# Design review: a minibinder against antibiotic biosynthesis monooxygenase

The target is an antibiotic biosynthesis monooxygenase from Actinomycetota.

Target sequence: MQAAGVTDDSARVVTVFRSRLREDAGANGYYELTAKLDARARAMPGFVDAKTFTAADGERVTVVTFDNAEHQRAWGQDPEHREAQRRGREEFYSEYSISVCEERHRGVFRRG

Starting binder sequence: NDDPSDAGLSPAQKYKRRQYRRHNALGEIIQRLFIAYSAQPDKNSPKARRIKAVLEKLLRIAQRMAKEIKKLP

All structures and binding changes here are computed predictions for each variant, not measurements.

1. Y20N/S38H leaves predicted affinity for the target about as is. On the binder's first helix, Tyr20 lies against target Glu23, Asp24 and Ala27, while the smaller Asn20 reaches only Asp24. Binder His38 still touches target Arg42 but lacks the serine's hydrogen bonds to Asp38 and Arg42. A new hydrogen bond from binder Glu28 to target Tyr31 may offset these losses. The starting design remains the template, the best design so far, on which the next step builds.

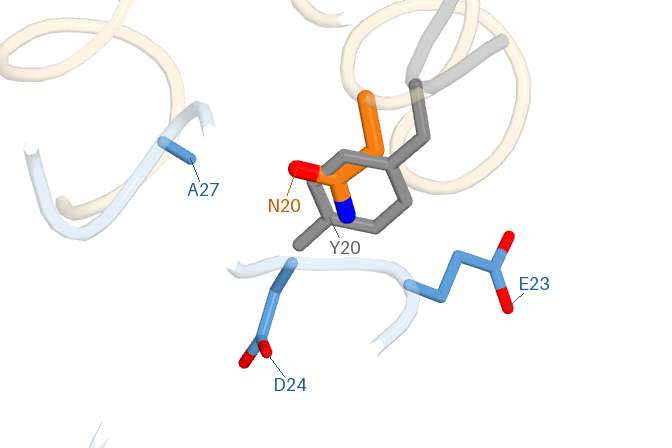
Y20N beside target Glu23, Asp24 and Ala27, with the old side chain gray, the new one orange and target residues blue. Here and below, any dashes link polar atoms that lie close in one sampled model; only those that persist from model to model count as bonds in the text.

2. Predicted affinity following L59W turns out essentially unchanged. Leu59, on the binder's second helix, rests against target Glu32. The tryptophan variant cannot be placed reliably, so contacts do not explain the result. Leucine stays.

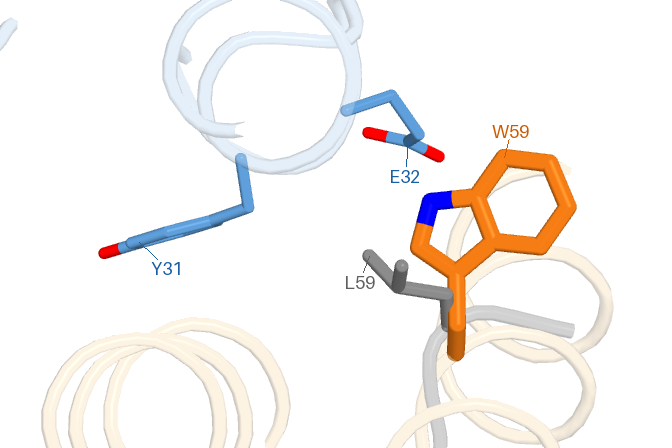
L59W with target Tyr31 and Glu32.

3. The thing to know about G27A is that it weakens the modelled interaction. Gly27, in the binder's first helix, only grazes target Tyr31. The variant's position is uncertain, but one possibility is that this spot has little room for even a methyl group. Glycine is kept.

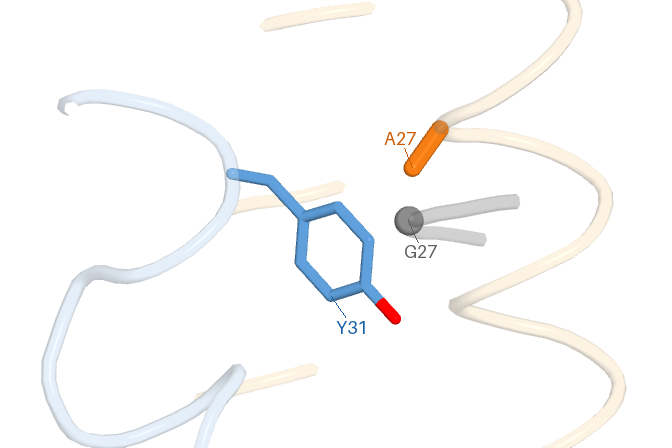
G27A with target Tyr31.

4. The binder carrying H23L far outperforms the template in predicted binding. His23, on the binder's first helix, touches target Gly26, whereas Leu23 covers both Gly26 and Ala27. A nonpolar side chain probably suits the surface these small helical residues present. Binder Arg21 also gains a salt bridge to target Glu23, and binder Glu28 a hydrogen bond to target Tyr31, while binder Lys70 leaves target Ala27. This variant becomes the template.

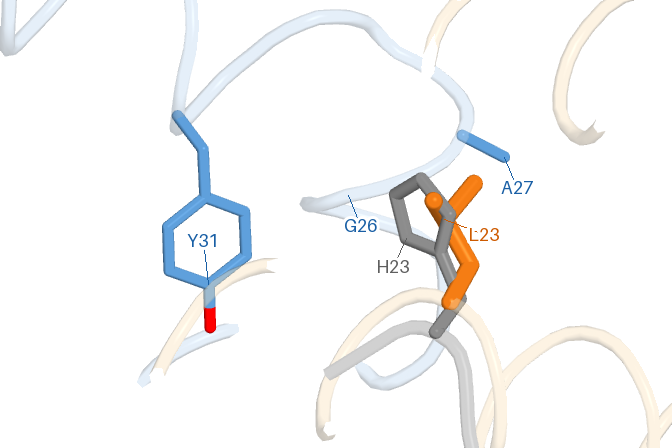
H23L with target Gly26, Ala27 and Tyr31.

5. The N24D variant is predicted to bind less tightly than the template. Binder Asn24 hydrogen-bonds to the backbone of target Glu23 and Gly26; the aspartate bonds to target Tyr31 instead. Binder Glu28 loses its contacts with that tyrosine, and binder Arg21 its salt bridge. An amide can donate hydrogen bonds to backbone carbonyls and a carboxylate cannot, which may explain the decline. Asparagine stays.

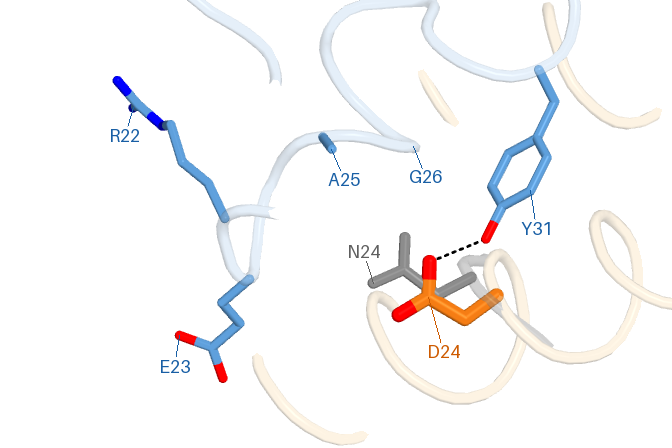
N24D with target Glu23, Gly26, Tyr31 and neighbouring residues.

6. R21S/L23Y/F34L sharply weakens predicted affinity. In the template, binder Arg21 pairs with target Glu23, binder Leu23 covers target Gly26 and Ala27, and binder Phe34 lies against target Ala35 and Asp38. Three contact points along the first helix change at once and no dependable binding arrangement emerges, so no single mutation can be blamed. None is kept.

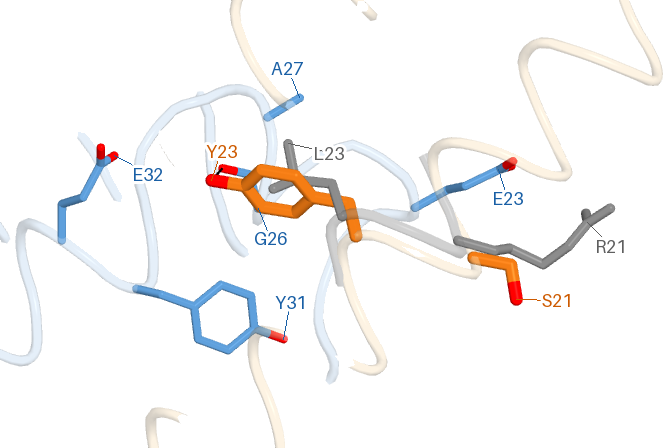
L23Y and R21S with target Glu23, Gly26, Ala27, Tyr31 and Glu32.

7. Computed affinity following N24Y/E28K/Q31D turns out much lower. The mutations replace binder Asn24, which holds the target backbone, and both partners of target Arg60: binder Glu28, through a salt bridge, and binder Gln31, through a hydrogen bond. The variant's placement is unresolved. Lysine facing arginine could be repulsive, though this step does not isolate that effect. The template stands.

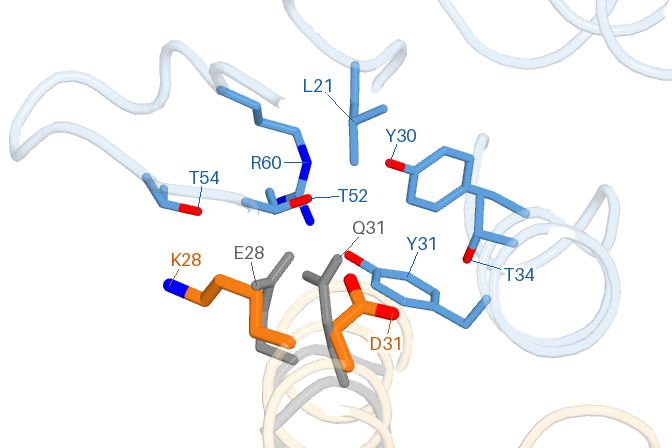
Q31D and E28K laid onto the template's pose, with target Tyr31, Thr34, Arg60 and nearby residues.

8. R21L/E28G/Q31A greatly weakens the predicted interaction. It removes the binder side chains that form salt bridges to target Glu23 and Arg60 and hydrogen bonds to target Tyr31 and Arg60. No trustworthy complex results. Lost polar pairing is a plausible cause, and glycine may also destabilize the helix. The mutations are dropped.

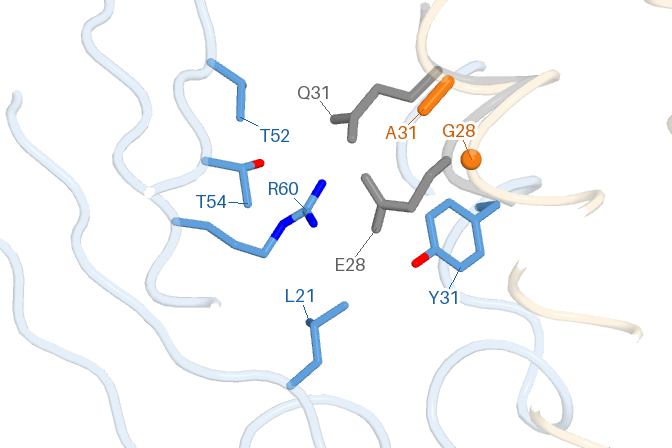
E28G and Q31A laid onto the template's pose, with target Leu21, Tyr31, Thr52, Thr54 and Arg60.

9. The binder carrying Y20I/Q31A falls far short of the template in predicted binding. Binder Ile20 touches target Glu23 but loses the tyrosine's reach to Asp24 and Ala27, and binder Ala31 cannot hydrogen-bond to target Arg60. Binder Arg17, Arg21 and Asn24 also lose contacts around target Glu23 and Gly26. New second-helix contacts with target Ala27, Asn28 and Ala35 apparently do not compensate. Neither mutation is carried forward.

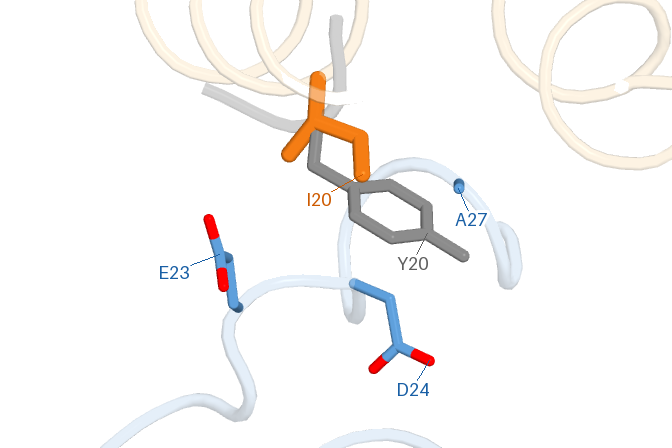
Y20I with target Glu23, Asp24 and Ala27.

10. The modelled complex with the G27W/E28L/F34V variant is less tightly bound than the template's. Binder Trp27 settles against target Tyr31 and Glu32, but binder Leu28 and Val34 make no lasting contact. Target Arg60 loses both its salt bridge and its hydrogen bond from binder Gln31, and binder Leu23 and Leu59 lose some packing. The added aromatic surface seems a poor exchange, and the template is retained.

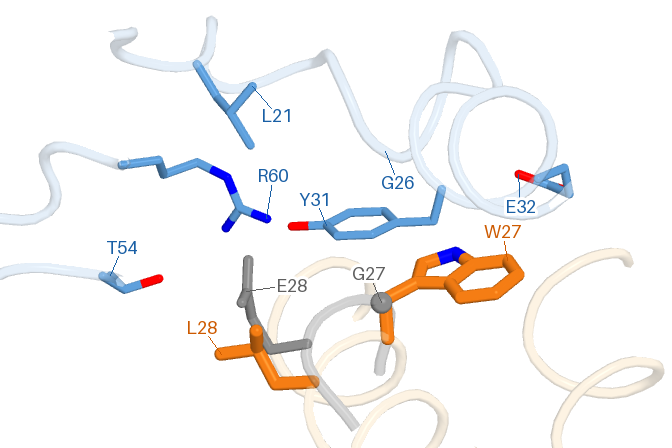
E28L and G27W with target Tyr31, Glu32, Arg60 and surrounding residues.

11. E28Y severely weakens predicted affinity. Binder Glu28 lies against target Tyr31, hydrogen-bonds to it and forms a salt bridge with target Arg60; a tyrosine in its place merely brushes Tyr31. The links from binder Arg21 to target Glu23 and from binder Asn24 to target Gly26 also go. This single mutation suggests that a carboxylate joining the target's helix and strand helps seat the whole first helix. Glutamate stays.

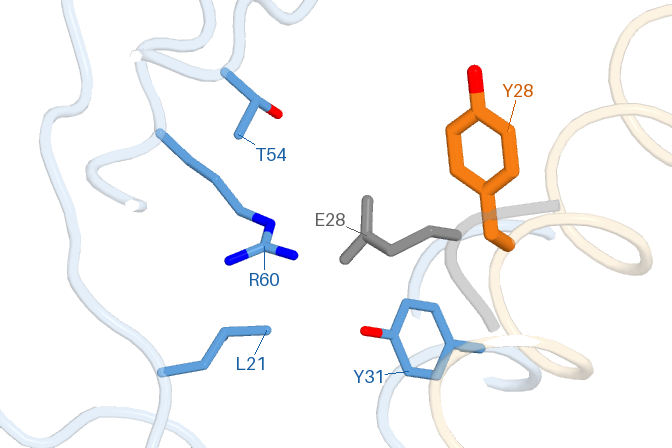
E28Y with target Leu21, Tyr31, Thr54 and Arg60.

12. Predicted affinity following Y20K turns out lower. Binder Lys20 keeps contact with target Asp24, loses Glu23 and Ala27, and forms no salt bridge with this acidic loop. Binder Ile69 and Lys70 gain contacts with target Ala27 and Asn28, respectively. The broad ring may fit better, but asparagine loses the same contacts in step 1, alongside S38H, at no net cost, so the explanation is incomplete. Tyrosine is kept.

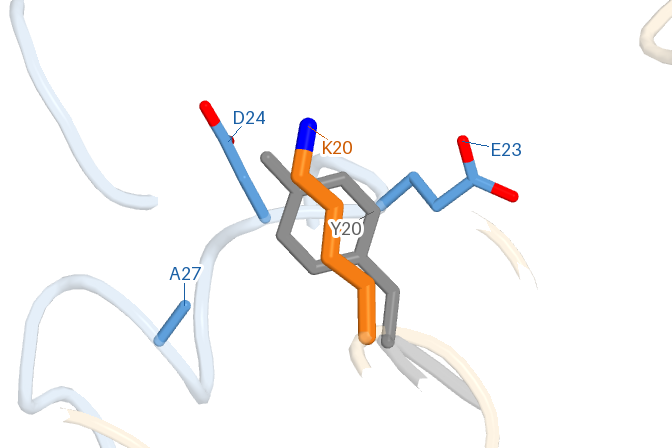
Y20K with target Glu23, Asp24 and Ala27.

13. The thing to know about G27H is that it weakens the computed interaction. Binder His27 presses against target Tyr31 and hydrogen-bonds to it, where glycine hardly makes contact, but the binder now sits differently on the target. Together with the alanine result, this suggests that a side chain here interferes with the preferred fit. Glycine remains.

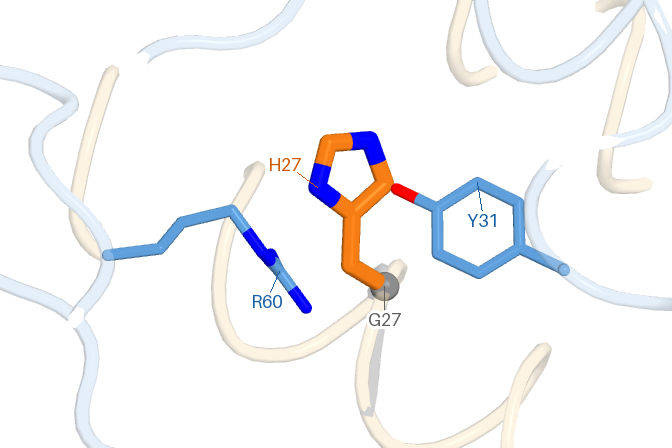
G27H with target Tyr31 and Arg60, the old binder laid onto the new pose.

14. The binder carrying R21M/L23H underperforms the template in predicted binding by a wide margin. It gives up the arginine that pairs with target Glu23 and the leucine over target Gly26 and Ala27, and its own contacts cannot be assigned with confidence. Undoing step 4 probably contributes, though the methionine may as well. Both mutations are discarded.

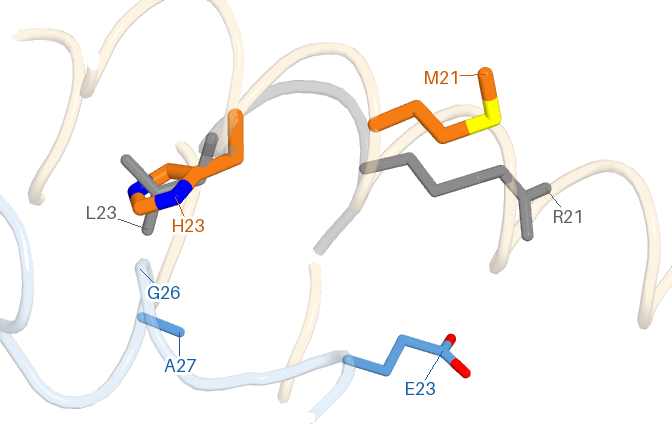
L23H and R21M with target Glu23, Gly26 and Ala27.

15. The Q31L/A62T variant is predicted to bind more tightly than the template. Binder Leu31 trades the glutamine's hydrogen bond to target Arg60 for packing against Tyr31, Thr34 and Ala35 on the target helix, and binder Asn24 gains contact with that tyrosine. Binder position 62, on the second helix, has no persistent target contact before or after. The new nonpolar packing could explain the gain, but an indirect effect of the threonine is also possible. Both mutations enter the template.

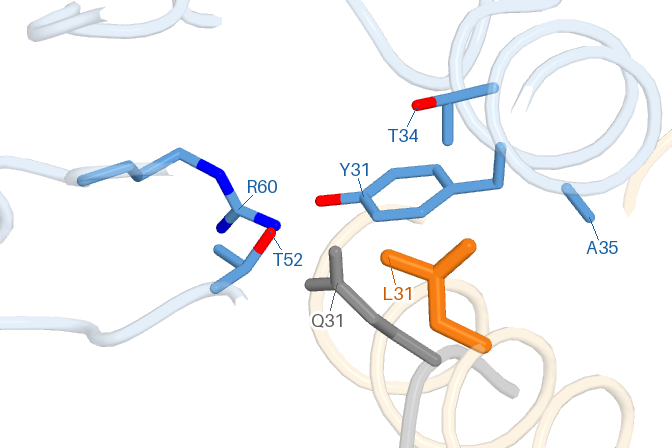
Q31L with target Tyr31, Thr34, Ala35, Thr52 and Arg60.

16. L59K leaves predicted affinity roughly where it is. Binder Lys59 rests against target Glu32 as the leucine does, and no salt bridge appears despite the opposite charges. The lysine's hydrocarbon stem may simply stand in for leucine. The template keeps Leu59.

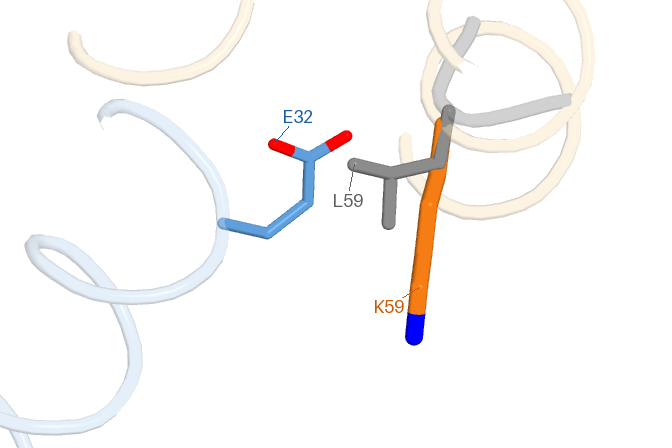
L59K with target Glu32.

17. Predicted affinity following L31Q/R32K/F34M turns out higher. The restored binder Gln31 keeps the leucine's contact with target Tyr31 and hydrogen-bonds to target Thr34 and Arg60. Flexible binder Met34 reaches target Ala35 and Asp38, where the template's phenylalanine touches only Ala35. Binder position 32 has no stable target contact either way. Binder Thr62 and Gln63 gain hydrogen bonds with target Glu32, while binder Asn24 loses its packing against target Tyr31. The wider polar network may account for the gain, but no mutation is isolated. All three are carried forward.

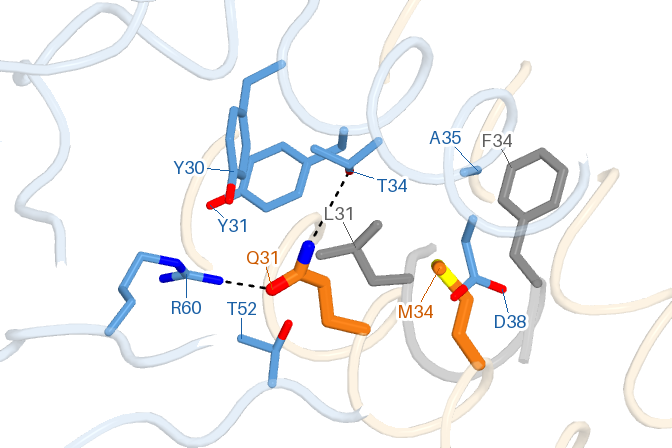
L31Q and F34M with target Tyr31, Thr34, Ala35, Asp38 and Arg60 among the residues drawn.

18. N24D/E28I/Q63R weakens the modelled interaction. Binder Arg63 forms a salt bridge with target Glu32, but binder Thr62 loses its hydrogen bond there. Binder Asp24 again lacks the asparagine's bonds to the target backbone, and binder Ile28 only skims target Tyr31, with no charge to offer target Arg60. These losses plausibly outweigh the new ion pair. The template is unchanged.

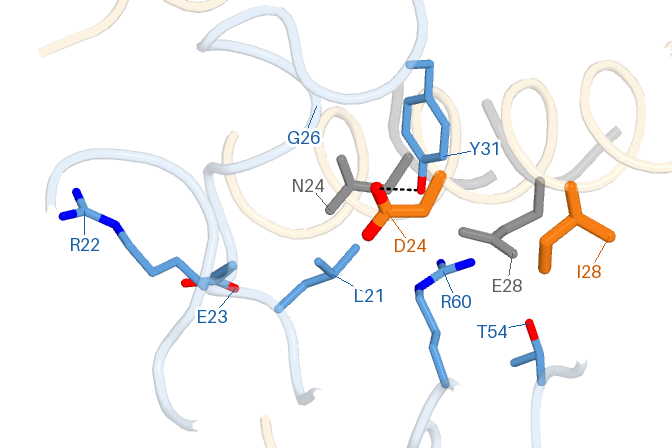
N24D and E28I with target Glu23, Gly26, Tyr31, Arg60 and nearby residues.

19. The E28Q/Q31G/L59Y variant is expected to bind far less tightly than the template. It neutralizes binder Glu28, removes the glutamine that bonds to target Thr34 and Arg60, and puts a ring in place of the leucine lying against target Tyr31 and Glu32. Its position on the target is uncertain. Disrupted pairing with target Arg60 is a reasonable but unproven cause. The mutations are not kept.

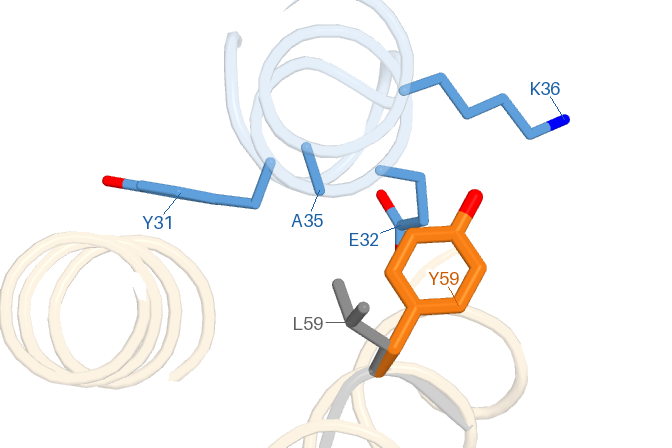
L59Y laid onto the template's pose, with target Tyr31, Glu32, Ala35 and Lys36.

The best design overall comes from step 17 and differs from the start by H23L/R32K/F34M/A62T. Its interface is modelled with confidence, and its predicted binding is far better than the starting design's.

Final binder sequence: NDDPSDAGLSPAQKYKRRQYRRLNALGEIIQKLMIAYSAQPDKNSPKARRIKAVLEKLLRITQRMAKEIKKLP

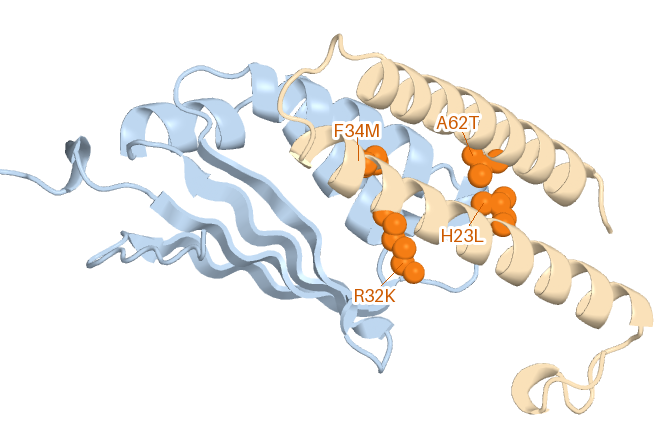
The whole final complex, with the target pale blue, the binder pale orange and side chains that differ from the start as orange spheres.

The predictions favor a binder whose first helix runs from the target's Glu23 loop along the helix bearing Tyr31, while also reaching target Arg60. Single mutations give the clearest support to five binder residues: nonpolar Leu23 over target Gly26 and Ala27, acidic Glu28 joining target Tyr31 and Arg60, Asn24 as a hydrogen-bond donor to the target backbone, Gly27 leaving room beside target Tyr31, and Tyr20, in preference to lysine, across the loop.

Support for other binder positions is less direct. Arg17 pairs with target Glu23 but is never varied. Position 31 appears in improved designs as either a hydrogen-bonding glutamine or a packing leucine, and position 34 as phenylalanine or methionine against target Ala35. On the second helix, binder Thr62 and Gln63 offer polar contacts to target Glu32, and position 59 tolerates tryptophan or lysine.

The predictions disfavor replacing binder Glu28, adding a side chain at position 27 or placing aspartate at 24. Every variant that removes binder Arg21 or puts alanine, glycine or aspartate at 31 also has much weaker predicted binding, although other mutations always accompany those changes.